# Mutating an antibody Fv against an H-type lectin domain protein

The target was an H-type lectin domain-containing protein from Actinomycetes.

Target sequence: MALVVLPHDLRVSGTLKAGNIASGLLRIVPTPNTPTSMAVTGLNLAGAGAVRAWATANTLVPGSTVVEVSVSDPTSTGFTVVVYRTNDTVTLVRWIAIRDRE

Starting Fv, numbered sequentially along each chain: VH: QVQLVQSGAEVKKPGSSVKVSCKASGGNFNIYLMIWVRQAPGQGLEWMGRILPISGRTNYAQKFQGRVTITADKSTTTAYMELSSLRSEDTAVYYCARWYSYQGKPLINDWGQGTLVTVSS VL: DIQMTQSPSTLSASVGDRVTITCRASQSISSYLAWYQQKPGKAPKLLIYKASNLGSGVPSRFSGSGSGTEFTLTISSLQPDDFATYYCQQYRNEPLTFGQGTKLEIK

Every structure and effect reported here came from a computational prediction of the interface, not from measurement.

## Step 1: heavy Ile31Leu, Leu33Trp, Ser101Gly; light Arg92Glu

Introducing heavy Ile31Leu, Leu33Trp and Ser101Gly with light Arg92Glu gave a large decline in predicted binding. Originally, heavy Ile31 had rested on target Val82, heavy Leu33 on target Pro35 and Tyr84, and light Arg92 on target Asn87, while heavy Ser101 paired its backbone with target Pro35 and Ser37. The variant could not be placed reliably, so its contacts offered no explanation. The starting design remained the incumbent.

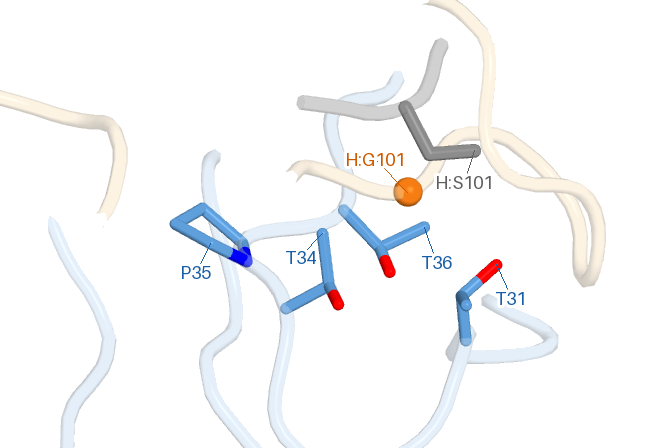
Heavy Ser101Gly, with the old side chain gray, the new residue orange, and target Thr31, Thr34, Pro35 and Thr36 blue. In every panel, a dashed line is a polar contact in that particular model; some don't hold up in repeat predictions, and the text doesn't count them.

## Step 2: heavy Trp99Arg

Heavy Trp99Arg registered a rise in predicted affinity and was carried forward. Both side chains at this CDR-H3 position lay against target Thr34 and hydrogen-bonded to it. Elsewhere, heavy Ser55 gained a hydrogen bond to target Glu68, and heavy Tyr100 let go of target Ser37. A flexible arginine may have suited this polar target loop better than a rigid indole.

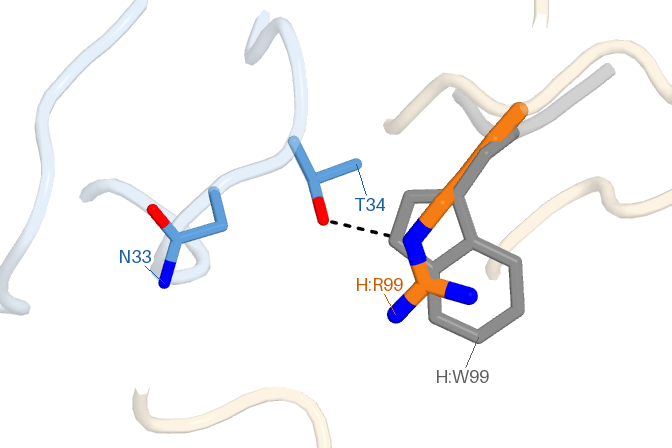
Heavy Trp99Arg beside target Asn33 and Thr34.

## Step 3: heavy Tyr100Val

Against the incumbent, heavy Tyr100Val tied on predicted affinity and was not kept. The CDR-H3 tyrosine now only grazed target Thr34 and Pro35, and valine did little more, so the ring appeared dispensable.

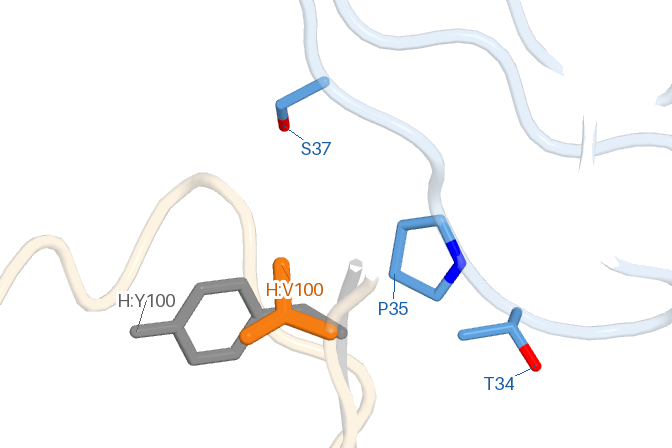
Heavy Tyr100Val with target Thr34, Pro35 and Ser37.

## Step 4: heavy Ile54Phe, Ser55Thr, Tyr100Arg; light Glu94Asp

Combining heavy Ile54Phe, Ser55Thr and Tyr100Arg with light Glu94Asp weakened modelled binding. In CDR-H2, heavy Phe54 and Thr55 both leaned on target Glu68, replacing a contact with target Ser70 and the hydrogen bond to that glutamate. Light Asp94, a methylene shorter than before, no longer bonded to target Tyr84, while heavy Arg100 stayed peripheral. Lost hydrogen bonds were a plausible cause, though no mutation could be singled out.

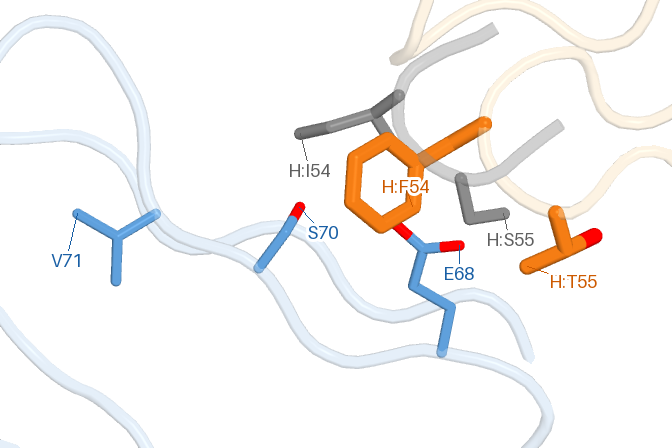
Heavy Ile54Phe and Ser55Thr near target Glu68, Ser70 and Val71.

## Step 5: heavy Asn28Gly, Tyr32Phe, Ile54Thr, Ser55Gly

With heavy Asn28Gly, Tyr32Phe, Ile54Thr and Ser55Gly, computed affinity came back flat, and the incumbent stayed. In CDR-H1, Gly28 gave up a hydrogen bond to target Asp73 and Phe32 remained marginal. In CDR-H2, Thr54 left target Ser70, but Gly55 bonded to target Glu68 through its backbone. This edge of the interface seemed tolerant of smaller residues.

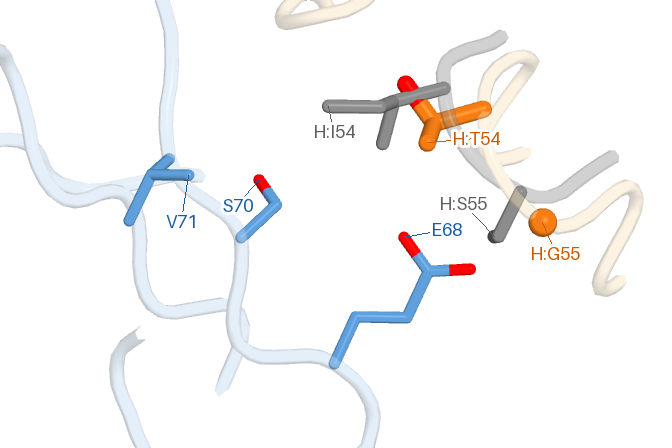
Heavy Ile54Thr and Ser55Gly near target Glu68, Ser70 and Val71.

## Step 6: heavy Gln103Ser

Heavy Gln103Ser beat the incumbent on predicted affinity and replaced it. The CDR-H3 serine lost glutamine's hydrogen bond to the backbone of target Arg27, but kept those to target Val29 and Ser37 and touched target Met38 as well as Ile28. Heavy Ser101 gained a bond to target Thr31, and heavy Asn30 and Ile31 settled against target Ser72 and Ser37, respectively. The shorter side chain probably let the loops seat more closely.

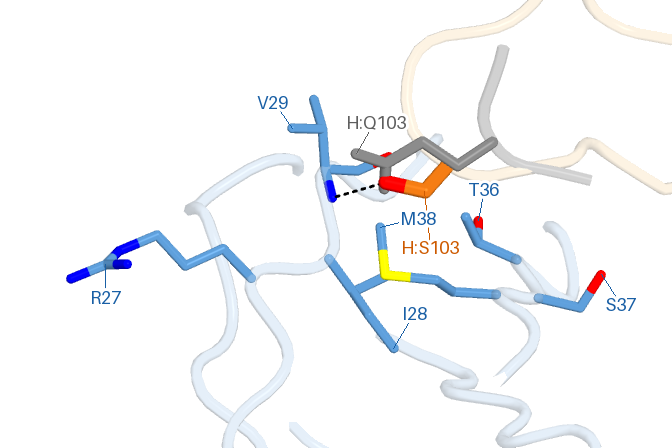
Heavy Gln103Ser among target Arg27, Ile28, Val29, Ser37 and Met38.

## Step 7: heavy Ile54Gln, Ser55Tyr, Leu107Thr; light Tyr91Arg

Putting in heavy Ile54Gln, Ser55Tyr and Leu107Thr with light Tyr91Arg brought a decline in expected binding. Heavy Gln54 found a hydrogen bond to the backbone of target Val71, but heavy Tyr55 lost serine's bond to target Glu68. Light Arg91 traded contact with target Thr31 for a backbone bond to target Asn33, and heavy Thr107 remained at the fringe. Heavy Arg50 also came off target Tyr84, so the losses may have outweighed the gains.

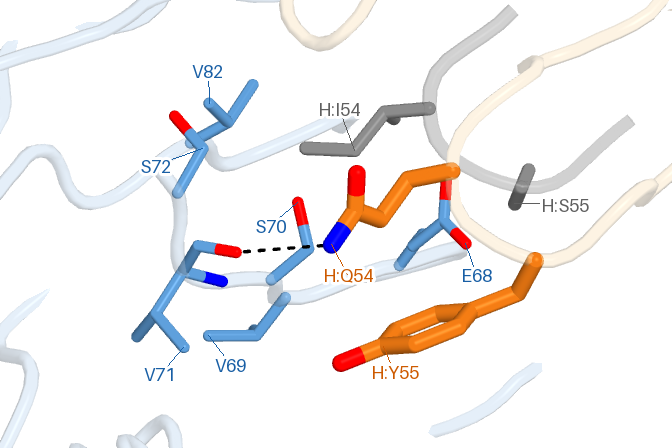
Heavy Ile54Gln and Ser55Tyr with target Glu68, Ser70 and Val71.

## Step 8: light Tyr91Thr

Light Tyr91Thr read as unchanged in predicted affinity and was set aside. This CDR-L3 ring had lain against target Thr31, whereas threonine bonded through its backbone to target Asn33. Heavy Arg99 gained hydrogen bonds to the backbone of target Pro32 and Asn33, while heavy Arg50 lost its bond to target Tyr84, apparently an even exchange.

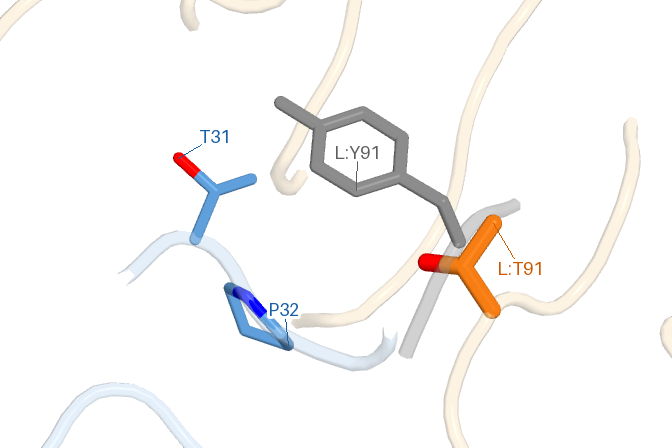
Light Tyr91Thr beside target Thr31 and Pro32.

## Step 9: heavy Asn28Tyr, Arg99His, Tyr100Met, Ser101Tyr

The variant with heavy Asn28Tyr, Arg99His, Tyr100Met and Ser101Tyr lost heavily to the incumbent on modelled affinity. Heavy Tyr28 still bonded to target Asp73, and heavy Met100 added packing against target Pro35, Ser37 and Val82. However, heavy His99 lost the hydrogen bond to target Thr34, and heavy Tyr101 merely pressed on target Thr31 and Thr36, where serine had made hydrogen bonds. Extra packing seemed a poor substitute for partnering these threonines, although the mutations were not separated.

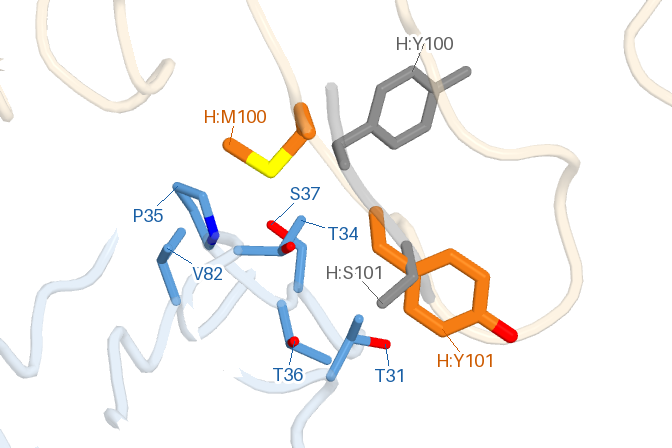
Heavy Ser101Tyr and Tyr100Met with target Thr31, Pro35, Thr36, Ser37 and Val82.

## Step 10: heavy Met34Ile

Introducing heavy Met34Ile produced no real shift in predicted binding, and the incumbent stood. Neither hydrophobic side chain at this CDR-H1 position made a lasting contact with the target.

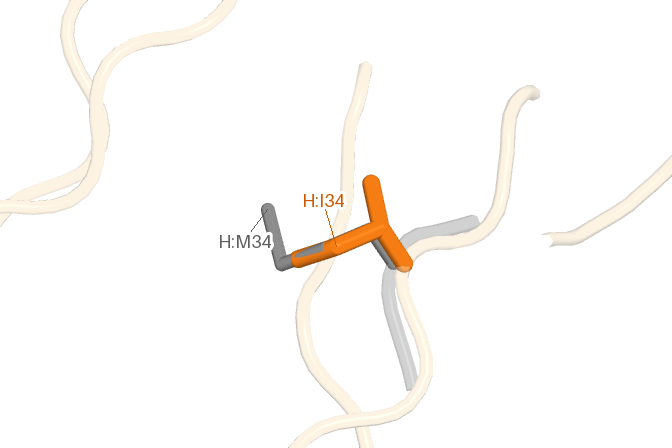
Heavy Met34Ile, with no target residue close enough to draw.

## Step 11: heavy Leu33Ala

For heavy Leu33Ala, computed affinity held level, so the incumbent was unchanged. The CDR-H1 leucine had covered target Pro35 and Tyr84, and alanine reached only the proline. Leucine's contact with the tyrosine therefore seemed to contribute little.

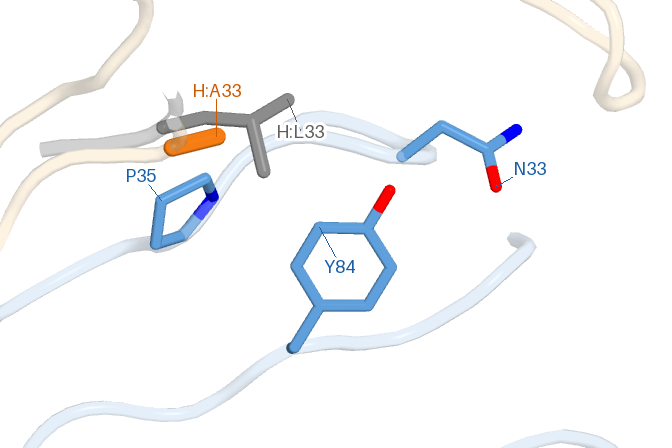
Heavy Leu33Ala with target Asn33, Pro35 and Tyr84.

## Step 12: heavy Ser55Arg

Heavy Ser55Arg fell far behind the incumbent on predicted affinity. The CDR-H2 arginine replaced serine's hydrogen bond to target Glu68 with a salt bridge, and heavy Arg57 bridged to the same carboxylate. Yet heavy Arg50 lost its bond to target Tyr84, and heavy Gly104 its backbone pairing with target Val29. Accommodating the long side chain may have disturbed the wider interface, despite the complementary charge.

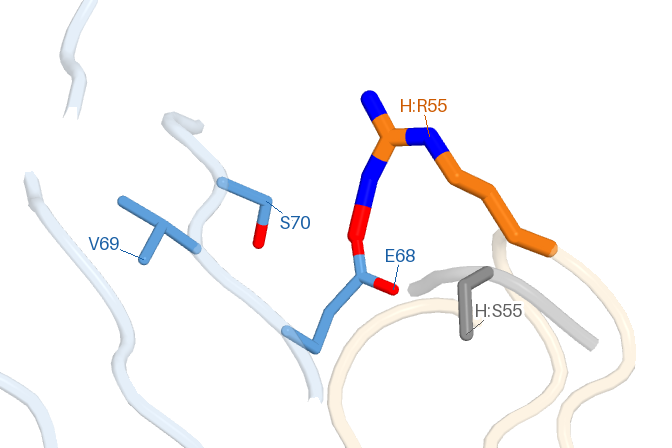
Heavy Ser55Arg near target Glu68, Val69 and Ser70.

## Step 13: heavy Arg99Thr

Making heavy Arg99Thr led to a steep drop in expected binding. Arginine had hydrogen-bonded to target Thr34, and the variant yielded no trustworthy arrangement of the complex. Since tryptophan had also made that bond, threonine was perhaps too short to reach from this CDR-H3 position.

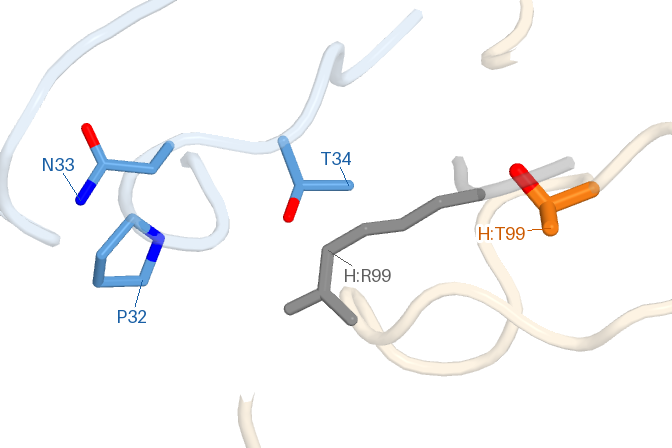
Heavy Arg99Thr with target Pro32, Asn33 and Thr34.

## Step 14: light Tyr32Leu

Light Tyr32Leu came back flat on predicted affinity and was not adopted. Leucine preserved the CDR-L1 contact with target Pro32 but lost both packing and hydrogen bonding to target Asp88. The aspartate contact seemed expendable, perhaps because water could satisfy that carboxylate equally well.

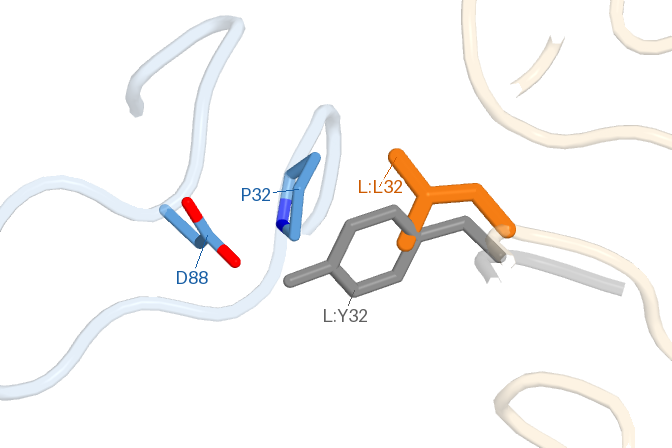
Light Tyr32Leu beside target Pro32 and Asp88.

## Step 15: light Arg92Leu

Against the incumbent, light Arg92Leu lost on computed affinity. Both residues made the same backbone hydrogen bond from CDR-L3 to target Asn33, so the contacts did not explain the decline.

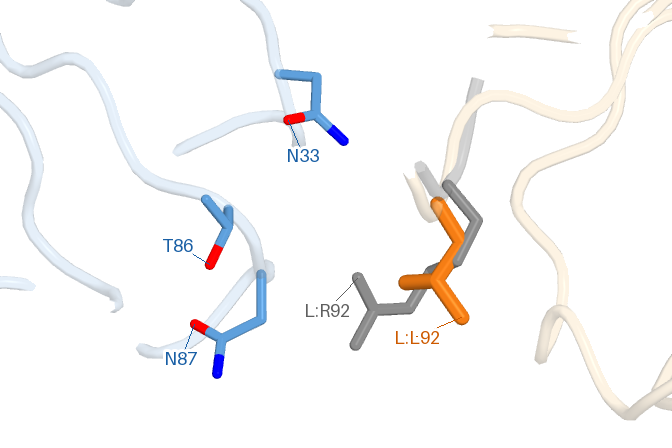
Light Arg92Leu near target Asn33, Thr86 and Asn87.

## Step 16: heavy Ile31Leu, Ile54Val, Ser101Gly; light Glu94Pro

Introducing heavy Ile31Leu, Ile54Val and Ser101Gly with light Glu94Pro sharply reduced predicted binding. Heavy Gly101 kept its backbone pairing but had no hydroxyl for target Thr31 and Thr36. Light Pro94 abandoned target Asn33 and Tyr84, heavy Leu31 lost target Ser37, and heavy Val54 left target Ser70. Any of these losses could have contributed.

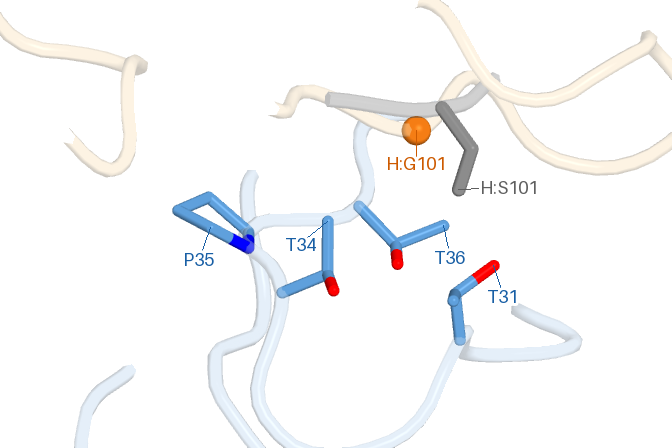
Heavy Ser101Gly with target Thr31, Thr34, Pro35 and Thr36.

## Step 17: heavy Leu33Ala, Met34Ile, Ile108Lys; light Tyr91Thr

With heavy Leu33Ala, Met34Ile and Ile108Lys plus light Tyr91Thr, predicted affinity went up, and all four were carried forward. Heavy Ala33 retained target Pro35, while heavy Ile34 and Lys108, the latter in CDR-H3, made no persistent target contact. Light Thr91 and heavy Arg99 bonded to target Asn33 as in step 8, but this time heavy Arg50 kept its bond to target Tyr84. Heavy Ile54 also reached target Val82, and heavy Arg57 formed a salt bridge with target Glu68.

Three of these mutations had been neutral alone, and heavy Ile108Lys was never tried alone. The gain could have reflected either an indirect effect of the lysine or the combination.

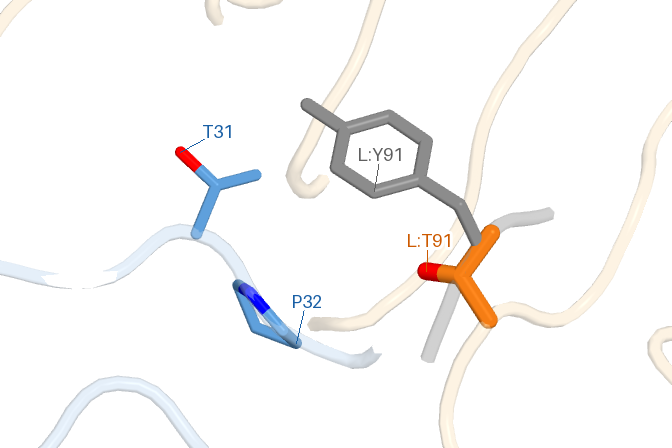
Light Tyr91Thr with target Thr31 and Pro32.

## Step 18: heavy Gly104Phe

Heavy Gly104Phe lost to the incumbent on modelled affinity. Phenylalanine lay against target Val29 and Met38, but glycine's backbone hydrogen bond to that valine disappeared. Glycine probably allowed CDR-H3 a conformation or closeness of approach that the bulky residue could not.

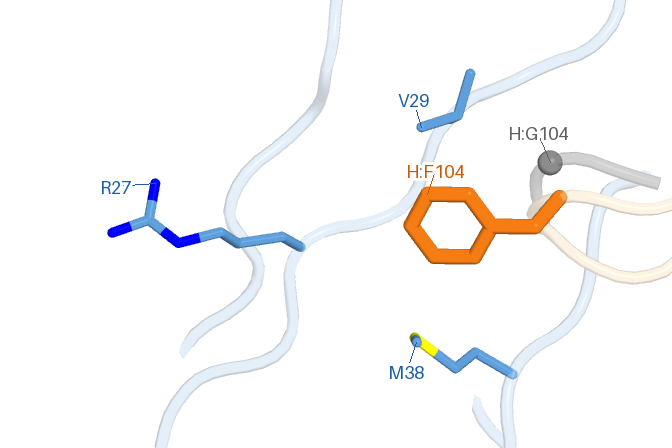
Heavy Gly104Phe near target Arg27, Val29 and Met38.

## The resulting design and what this target wanted

The best design came from step 17 and was predicted to bind far better than the start. It carried heavy Leu33Ala, Met34Ile, Trp99Arg, Gln103Ser and Ile108Lys, with light Tyr91Thr.

Final Fv: VH: QVQLVQSGAEVKKPGSSVKVSCKASGGNFNIYAIIWVRQAPGQGLEWMGRILPISGRTNYAQKFQGRVTITADKSTTTAYMELSSLRSEDTAVYYCARRYSYSGKPLKNDWGQGTLVTVSS VL: DIQMTQSPSTLSASVGDRVTITCRASQSISSYLAWYQQKPGKAPKLLIYKASNLGSGVPSRFSGSGSGTEFTLTISSLQPDDFATYYCQQTRNEPLTFGQGTKLEIK

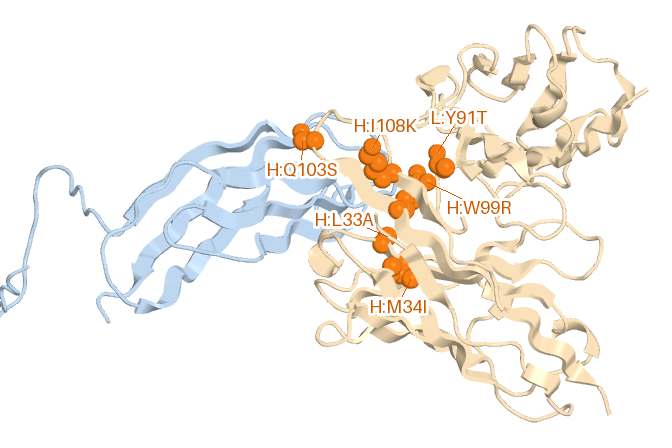
The whole final complex, with the target pale blue, the binder pale orange and side chains that differ from the start as orange spheres.

Above all, the predictions favored a CDR-H3 that paired its backbone with target Val29, Pro35 and Ser37. Small residues suited that job: serine at heavy 103, glycine at heavy 104, and probably serine at heavy 101, whose hydroxyl served target Thr31 and Thr36 but which was only ever changed alongside other positions. Heavy 99 did best with arginine, a long hydrogen-bond donor able to reach the target loop from Pro32 to Thr34.

Around that core, the favored design held target Tyr84 with polar heavy Arg50 and light Glu94, and covered target Pro35 and Val82 with aliphatic residues at heavy 31, 33, 52 and 54. It met target Glu68 with a small residue at heavy 55 and arginine at heavy 57. Arginine was also preferred to leucine at light 92, whereas heavy 33 and 100 and light 32 and 91 tolerated smaller side chains.

The predictions argued against bulk at heavy 55 or 104 and against a short side chain at heavy 99. Added packing or a new salt bridge did not pay when it came with the loss of CDR-H3's backbone pairing to the target.